An exposed leucine, flanked by acidic residues near the start of a helix, marks the binding site on the target, a carrier domain-containing protein from Saccharothrix. All structures and outcomes here come from computation and remain unverified by measurement.

Target sequence: MSSAKAVVGSILTGEFRIRPEDMKPGATLADLNIDSLTVVELIEAVGQELGVRISEHEVTQWHTIPDLVATVEAKLAQRSAEPGR

Starting minibinder, 92 residues: SEEEEIFQAISREKLRQMREAKDAGDYELLKKVAIEFIRLLKDEVPSVASESDEMEVFIKKMDPDVLKKDPEKKEENFSEFRSYYSRLQDIL

Structure prediction before any mutation:
Amino acid sequence: MSSAKAVVGSILTGEFRIRPEDMKPGATLADLNIDSLTVVELIEAVGQELGVRISEHEVTQWHTIPDLVATVEAKLAQRSAEPGR
Amino acid sequence: SEEEEIFQAISREKLRQMREAKDAGDYELLKKVAIEFIRLLKDEVPSVASESDEMEVFIKKMDPDVLKKDPEKKEENFSEFRSYYSRLQDIL
């Protein structure tokens, strides 16, 4: 499985056209011009790609890319622990 | 579920269209696409129709010129849409 970091990075640079040079570890999503509305699309795109559901309560524009990756990793770990899904 | 899959397909396309309108500074188109999104959900995802009726009323009252000129009002409206989207996810 590609790492959550790789998938999130690919979606950000591809679909959302974020420049790789702007993706510094301390930059928030808002710093990358991802506003509260675009966060909805972003988490939907990431969730569909990886087969997990991410709610608006878990990710905001004030989170960093590492924060988003950590949330996704937690969801993937939770999915693997749930039988019958 | 079938409704959840339909919701996801509609959402991905319409959220993308909303982002493109917003990035182009076209808040009239943003409003139009948002209304189209909600109407599609009412037609294709019956479980969310009541919640979507309420949101359509809210969005129809929005003035695109105010959204363009007032960042605080814009964020308030985006926050309302996020809250609506979250409530739909809870239903599904």
């Amino acid at each position: 499985m590609s790492s959550a970091k790789a998938v999130v990075g690919s979606i950000l640079t591809g679909e959302f056209r974020i420049r790789p040079e702007d993706m510094k570890p301390g930059a928030t999503l808002a710093d990358l011009n991802i506003d509260s509305l675009t966060v909805v699309e972003l988490i939907e795109a990431v969730g569909q790609e990886l087969g997990v559901r991410i709610s608006e309560h878990e990710v905001t524009q004030w989170h960093t890319i590492p924060d988003l990756v950590a949330t996704v990793e937690a969801k993937l770990a939770q999915r693997s622990a749930e039988p019958g899904r | 579920s079938e409704e959840e899959e339909i919701f996801q397909a509609i959402s991905r396309e319409k959220l993308r269209q909303m982002r493109e309108a917003k990035d182009a500074g076209d808040y009239e188109l943003l409003k139009k696409v948002a209304i189209e999104f909600i109407r599609l959900l009412k037609d294709e995802v019956p479980s969310v129709a009541s919640e979507s009726d309420e949101m359509e009323v809210f969005i129809k009252k929005m003035d695109p010129d105010v959204l363009k000129k007032d960042p605080e009002k814009k964020e308030e409206n985006f926050s309302e849409f996020r809250s609506y989207y979250s409530r739909l996810q809870d239903i599904l």

That leucine, target Leu37, is surrounded by binder Met18, Lys22, Phe78 and Phe81. The binder's first helix presents basic side chains to target Glu15, Asp35 and Glu41, while its fifth helix runs across target Ser36, Val40 and Glu56. Each trial mutates the best design so far, called the parent, and is judged against it; only a variant that comes out ahead replaces it.

In trial 1, p.Arg16Leu is predicted to be tolerated, with no real gain, and is not kept. Arginine and leucine alike only graze target Glu41 from this first-helix position, which may explain the indifference.

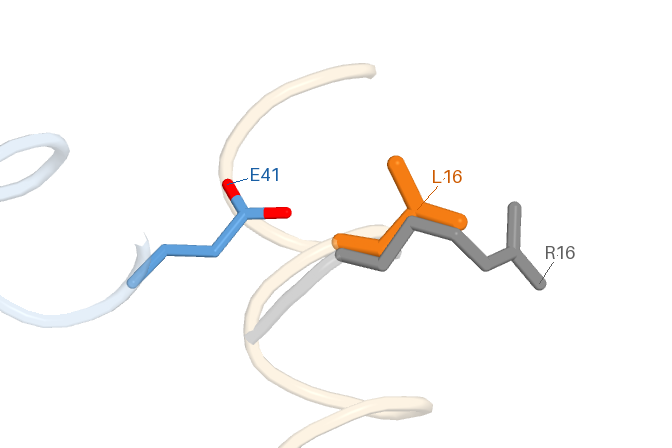
Binder p.Arg16Leu, with the old side chain in gray, the new one in orange and target Glu41 in blue. Throughout, dashed lines are the polar contacts of just the one model drawn; a bond that most other predictions lack is treated as absent in the text.

In trial 2, p.Phe81Trp comes out level in the prediction, so the parent stays. The larger ring on the fifth helix still rests against target Leu37 and also reaches Val40, without evident benefit.

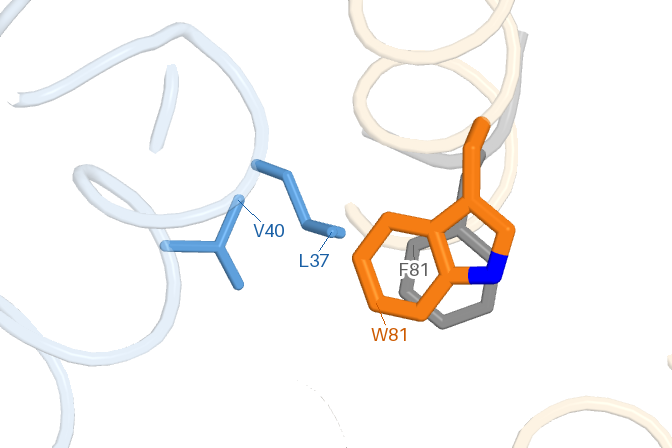
Binder p.Phe81Trp beside target Leu37 and Val40.

In trial 3, p.Arg12Met + p.Arg19His + p.Arg82Leu + p.Ser86His is predicted to weaken binding greatly. The three arginines take with them salt bridges to target Glu15, Glu41 and Glu56, respectively. The histidines offer hydrogen bonds, but these probably cannot replace so much positive charge against an acidic surface.

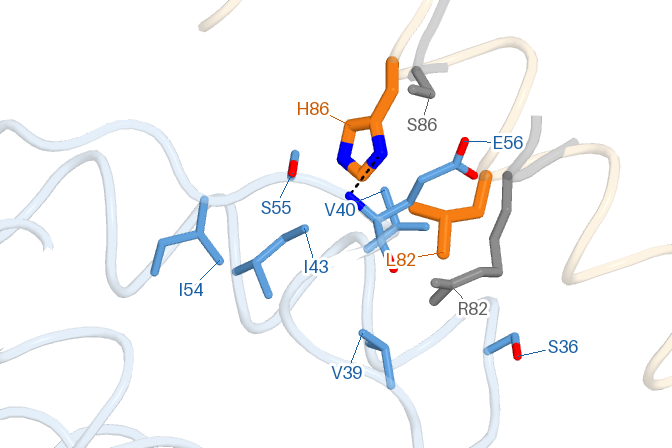
Binder p.Arg82Leu + p.Ser86His near target Val40, Ser55 and Glu56.

In trial 4, p.Arg82Phe is predicted to strengthen binding and is carried forward. The fifth-helix arginine forms a salt bridge with target Glu56 and hydrogen bonds to the backbone of Glu56 and Val59. Phenylalanine gives these up and settles against target Val39, Val40, Ile43 and Glu56. This largely nonpolar patch seems to suit an aromatic ring better than a charged group.

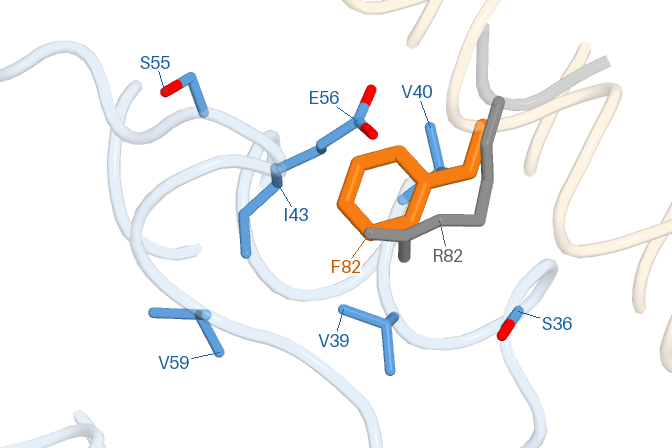
Binder p.Arg82Phe among target Val39, Val40, Ile43 and Glu56.

In trial 5, p.Ser86Ala is predicted to be damaging. In the new parent, this serine, one turn beyond binder Phe82, hydrogen-bonds to both the backbone and side chain of target Glu56. Alanine merely touches that residue, suggesting that the hydroxyl matters.

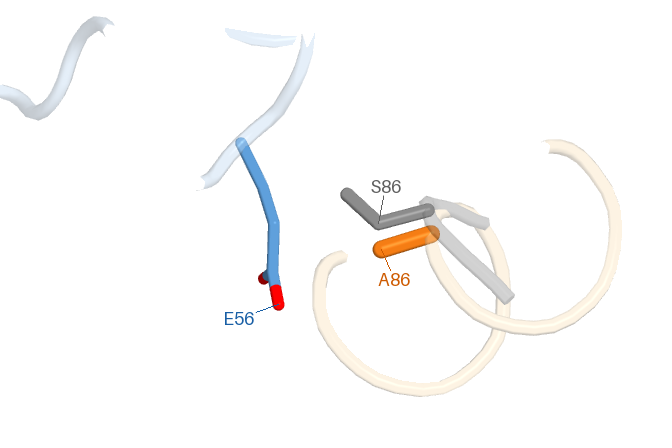
Binder p.Ser86Ala beside target Glu56.

In trial 6, p.Leu15Ala + p.Asp70Ser + p.Asn77Ser + p.Gln89Lys comes out ahead in the prediction, and all four mutations enter the parent. Binder Lys89, late in the fifth helix, keeps glutamine's hydrogen bonds with target Arg53 and Ile54 and adds salt bridges to Glu44 and Glu56. Binder Ala15 still meets target Glu41 but loses Val40, while binder positions 70 and 77 have no stable partner on the target. A positive charge between two acids is the likeliest benefit, though no variant isolates it.

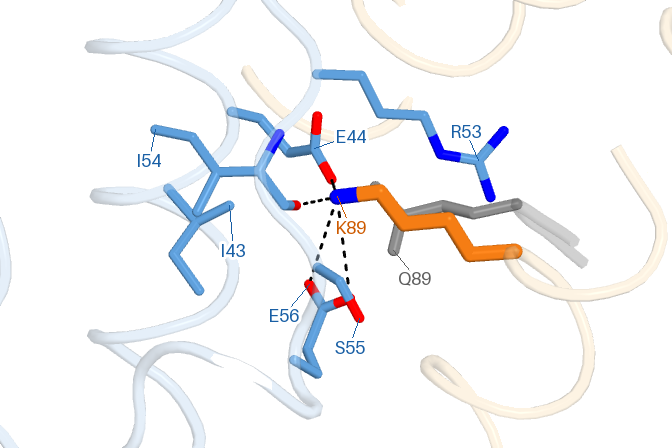
Binder p.Gln89Lys among target Glu44, Arg53, Ile54 and Glu56.

In trial 7, p.Glu4Gly + p.Arg12His + p.Lys22Gly + p.Phe81Leu is predicted to be severely damaging. The first helix loses salt bridges from Glu4 to target Arg53, from Arg12 to target Glu15 and Glu49, and from Lys22 to target Asp35. Glycines may also loosen that helix. Binder Leu81 maintains the contact with target Leu37.

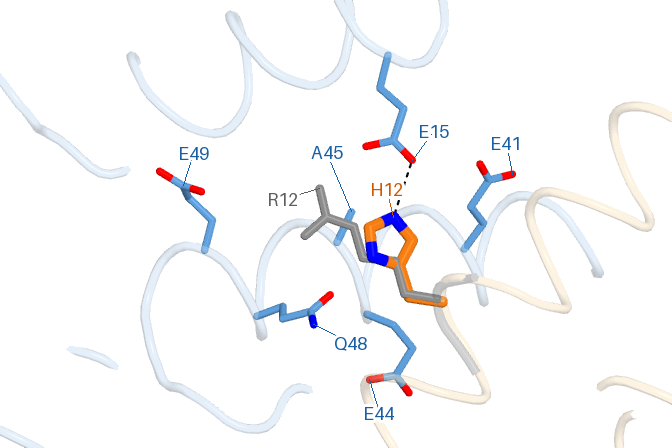
Binder p.Arg12His near target Glu15, Gln48 and Glu49.

In trial 8, p.Arg16Lys + p.Met62Leu + p.Ser86Ala + p.Leu88Met comes out far behind in the prediction. Removing the binder's Ser86 hydroxyl now costs a hydrogen bond to target His57. Binder Lys16 still lies against target Glu41, and binder positions 62 and 88 make no lasting target contact, so the interface only partly explains a drop this large.

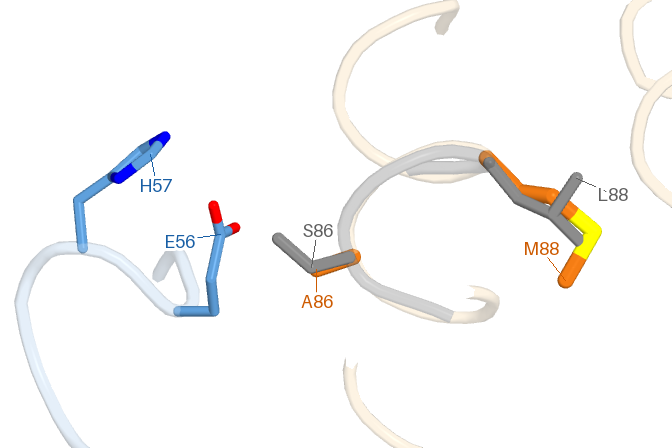
Binder p.Ser86Ala + p.Leu88Met with target Glu56 and His57.

In trial 9, p.Ala9Met + p.Arg19Lys + p.Lys22Leu + p.Leu92Asn is predicted to weaken binding sharply. The variant cannot be placed reliably, so its contacts are unknown. In the parent, Arg19 pairs with target Glu41 and Lys22 with target Asp35, whereas Ala9 and Leu92 are peripheral. Disturbing those pairs is a plausible cause.

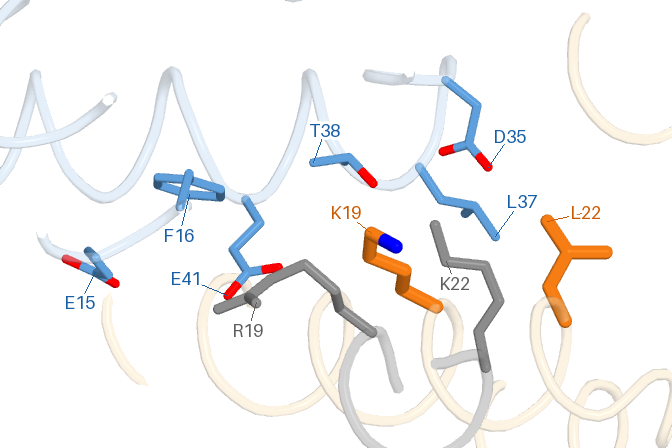
Binder p.Arg19Lys + p.Lys22Leu with target Asp35, Thr38 and Glu41.

In trial 10, p.Glu4Ser + p.Ser11Ile + p.Ser79Asn + p.Leu92Phe comes out behind in the prediction. Binder Ile11 gains contact with target Val40 and Glu44, binder Asn79 preserves a hydrogen bond to target Ser36, and the terminal phenylalanine stays at the fringe. Losing the salt bridge from binder Glu4 to target Arg53 may outweigh the added packing.

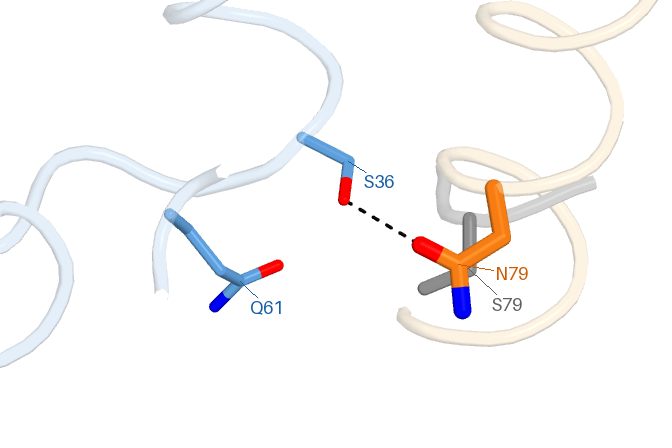
Binder p.Ser79Asn near target Ser36 and Gln61.

In trial 11, p.Arg19Lys + p.Phe78Ile + p.Phe81Ile + p.Phe82Tyr is predicted to be highly damaging. Despite its charge, binder Lys19 loses the salt bridge to target Glu41 and the contact with target Phe16. Of the two isoleucines, only Ile78 still reaches target Leu37. Binder Tyr82 adds a hydrogen bond to the backbone of target Glu56, apparently too little to compensate.

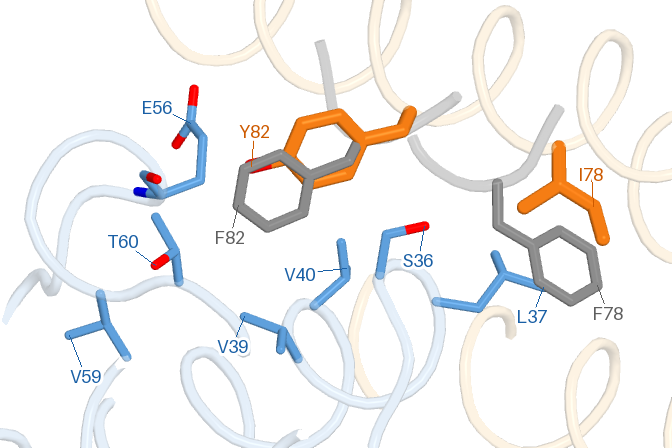
Binder p.Phe78Ile + p.Phe82Tyr near target Leu37, Val40 and Glu56.

In trial 12, p.Arg16Tyr + p.Lys22Gln + p.Phe78Ser + p.Ser79Ala is predicted to weaken binding substantially. Binder Gln22 reduces the salt bridge with target Asp35 to a hydrogen bond, Ser78 scarcely reaches target Leu37, and Ala79 cannot hydrogen-bond to target Ser36. Binder Tyr16 stays against target Glu41, so the losses clustered around the start of the target helix seem the likelier cause.

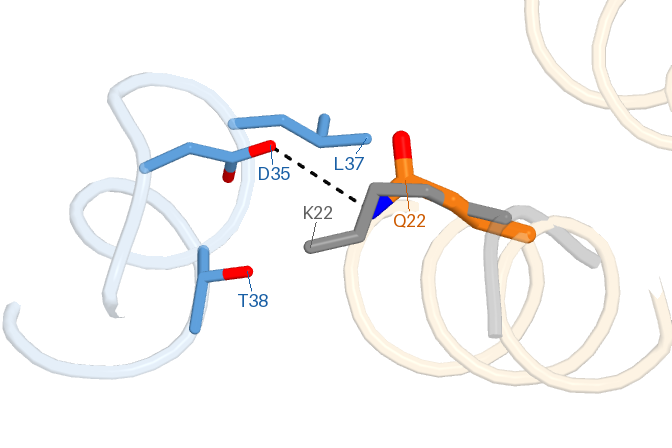
Binder p.Lys22Gln beside target Asp35, Leu37 and Thr38.

In trial 13, p.Lys89Arg is predicted to weaken binding. Arginine retains the salt bridge to target Glu44 but loses the one to Glu56 and the hydrogen bond to the Ile54 backbone. Its charge also approaches target Arg53. The smaller tip of lysine appears to fit between the acids while avoiding that repulsion.

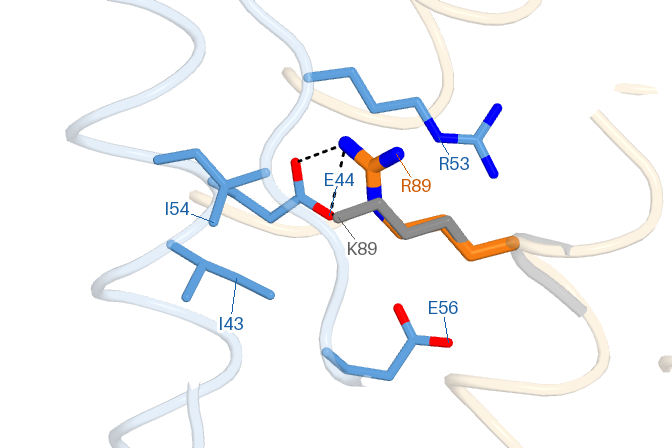
Binder p.Lys89Arg among target Glu44, Arg53 and Glu56.

In trial 14, p.Arg16Tyr + p.Arg19Tyr + p.Leu30Ile + p.Leu92Trp comes out far behind in the prediction. No trustworthy arrangement of the complex emerges. Tyrosine cannot reproduce the charge pairing of binder Arg19 with target Glu41, and two rings a turn apart might crowd that spot. The parent's Leu30 and Leu92 only brush the target.

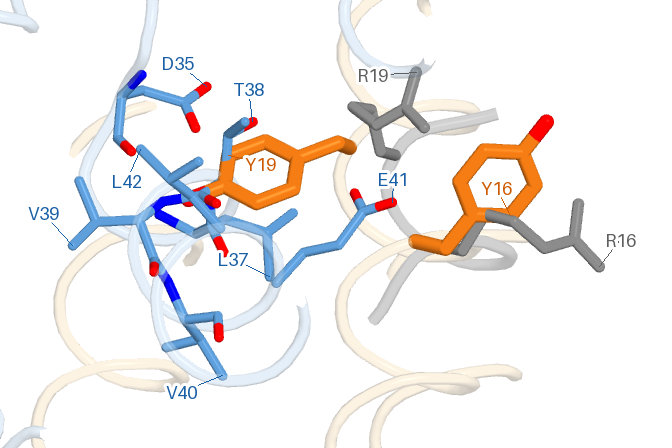
Binder p.Arg16Tyr + p.Arg19Tyr, overlaid on the parent's pose, near target Thr38 and Glu41.

In trial 15, p.Ala15Lys is predicted to be severely damaging. Where alanine sits against target Glu41, lysine reaches target Leu37 and forms a salt bridge with Glu44. The binder shifts, however, separating its Glu4 from target Arg53 and its Gln8 from target Glu44 and Gln48. Since leucine fits here in the starting design, the trouble probably involves charge as well as length.

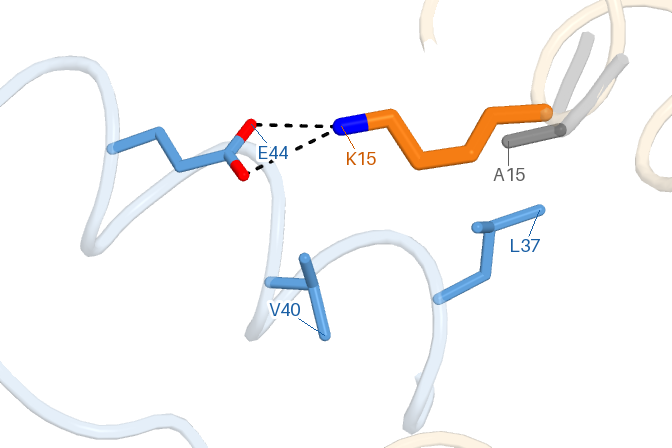
Binder p.Ala15Lys, with the parent overlaid on the new pose, near target Leu37, Val40 and Glu44.

In trial 16, p.Arg12Lys is predicted to weaken binding greatly. Lysine still lies along target Glu44 and Ala45 and hydrogen-bonds to Gln48, but the salt bridges to target Glu15 and Glu49 disappear. Arginine's longer reach and broad guanidinium group are probably needed to span both acids.

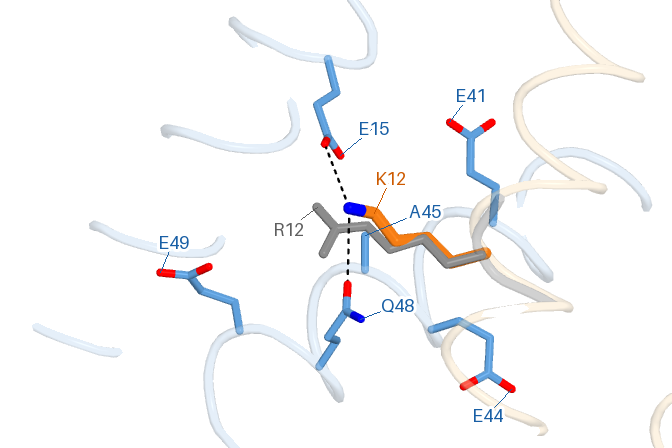
Binder p.Arg12Lys near target Glu15, Gln48 and Glu49.

In trial 17, p.Arg16Leu + p.Lys22Tyr + p.Glu75Asp + p.Lys89Glu comes out far behind in the prediction. The binder's placement is too uncertain to assign contacts. In the parent's geometry, binder Glu89 would put a negative charge between target Glu44 and Glu56, and binder Tyr22 would forfeit the salt bridge to target Asp35; both could contribute.

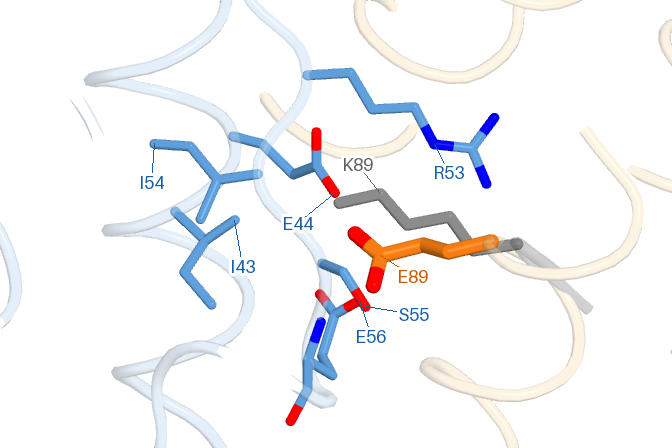
Binder p.Lys89Glu, overlaid on the parent's pose, near target Glu44, Arg53 and Glu56.

The best design overall comes from trial 6 and carries p.Leu15Ala + p.Asp70Ser + p.Asn77Ser + p.Arg82Phe + p.Gln89Lys. It comes out ahead of the starting design in the prediction, with a confidently modelled interface.

Final sequence: SEEEEIFQAISREKARQMREAKDAGDYELLKKVAIEFIRLLKDEVPSVASESDEMEVFIKKMDPDVLKKSPEKKEESFSEFFSYYSRLKDIL

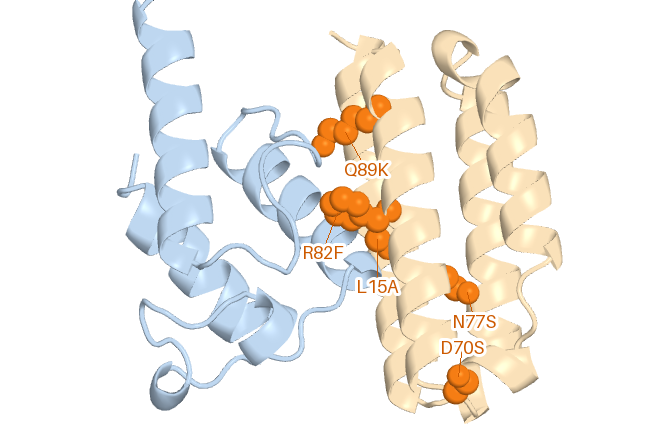
The final complex, with the target in pale blue, the binder in pale orange and the mutated side chains as orange spheres.

The predictions favor a binder that covers the target's nonpolar patch and surrounds it with well-placed charges. Binder Met18, Phe78 and Phe81 enclose target Leu37, binder Tyr85 covers target Val40, and phenylalanine is preferred to arginine at binder position 82, beside target Val39. Along the first helix, the favored pattern is Arg12 for target Glu15 and Glu49, Arg19 for target Glu41, Lys22 for target Asp35 and Glu4 for target Arg53, although only Arg12 is tested alone. On the fifth helix, the predictions favor a hydroxyl at position 86 and lysine at 89, between target Glu44 and Glu56. They argue against lysine at binder position 15, against removing several salt bridges or aromatic contacts together, and against treating arginine and lysine as interchangeable.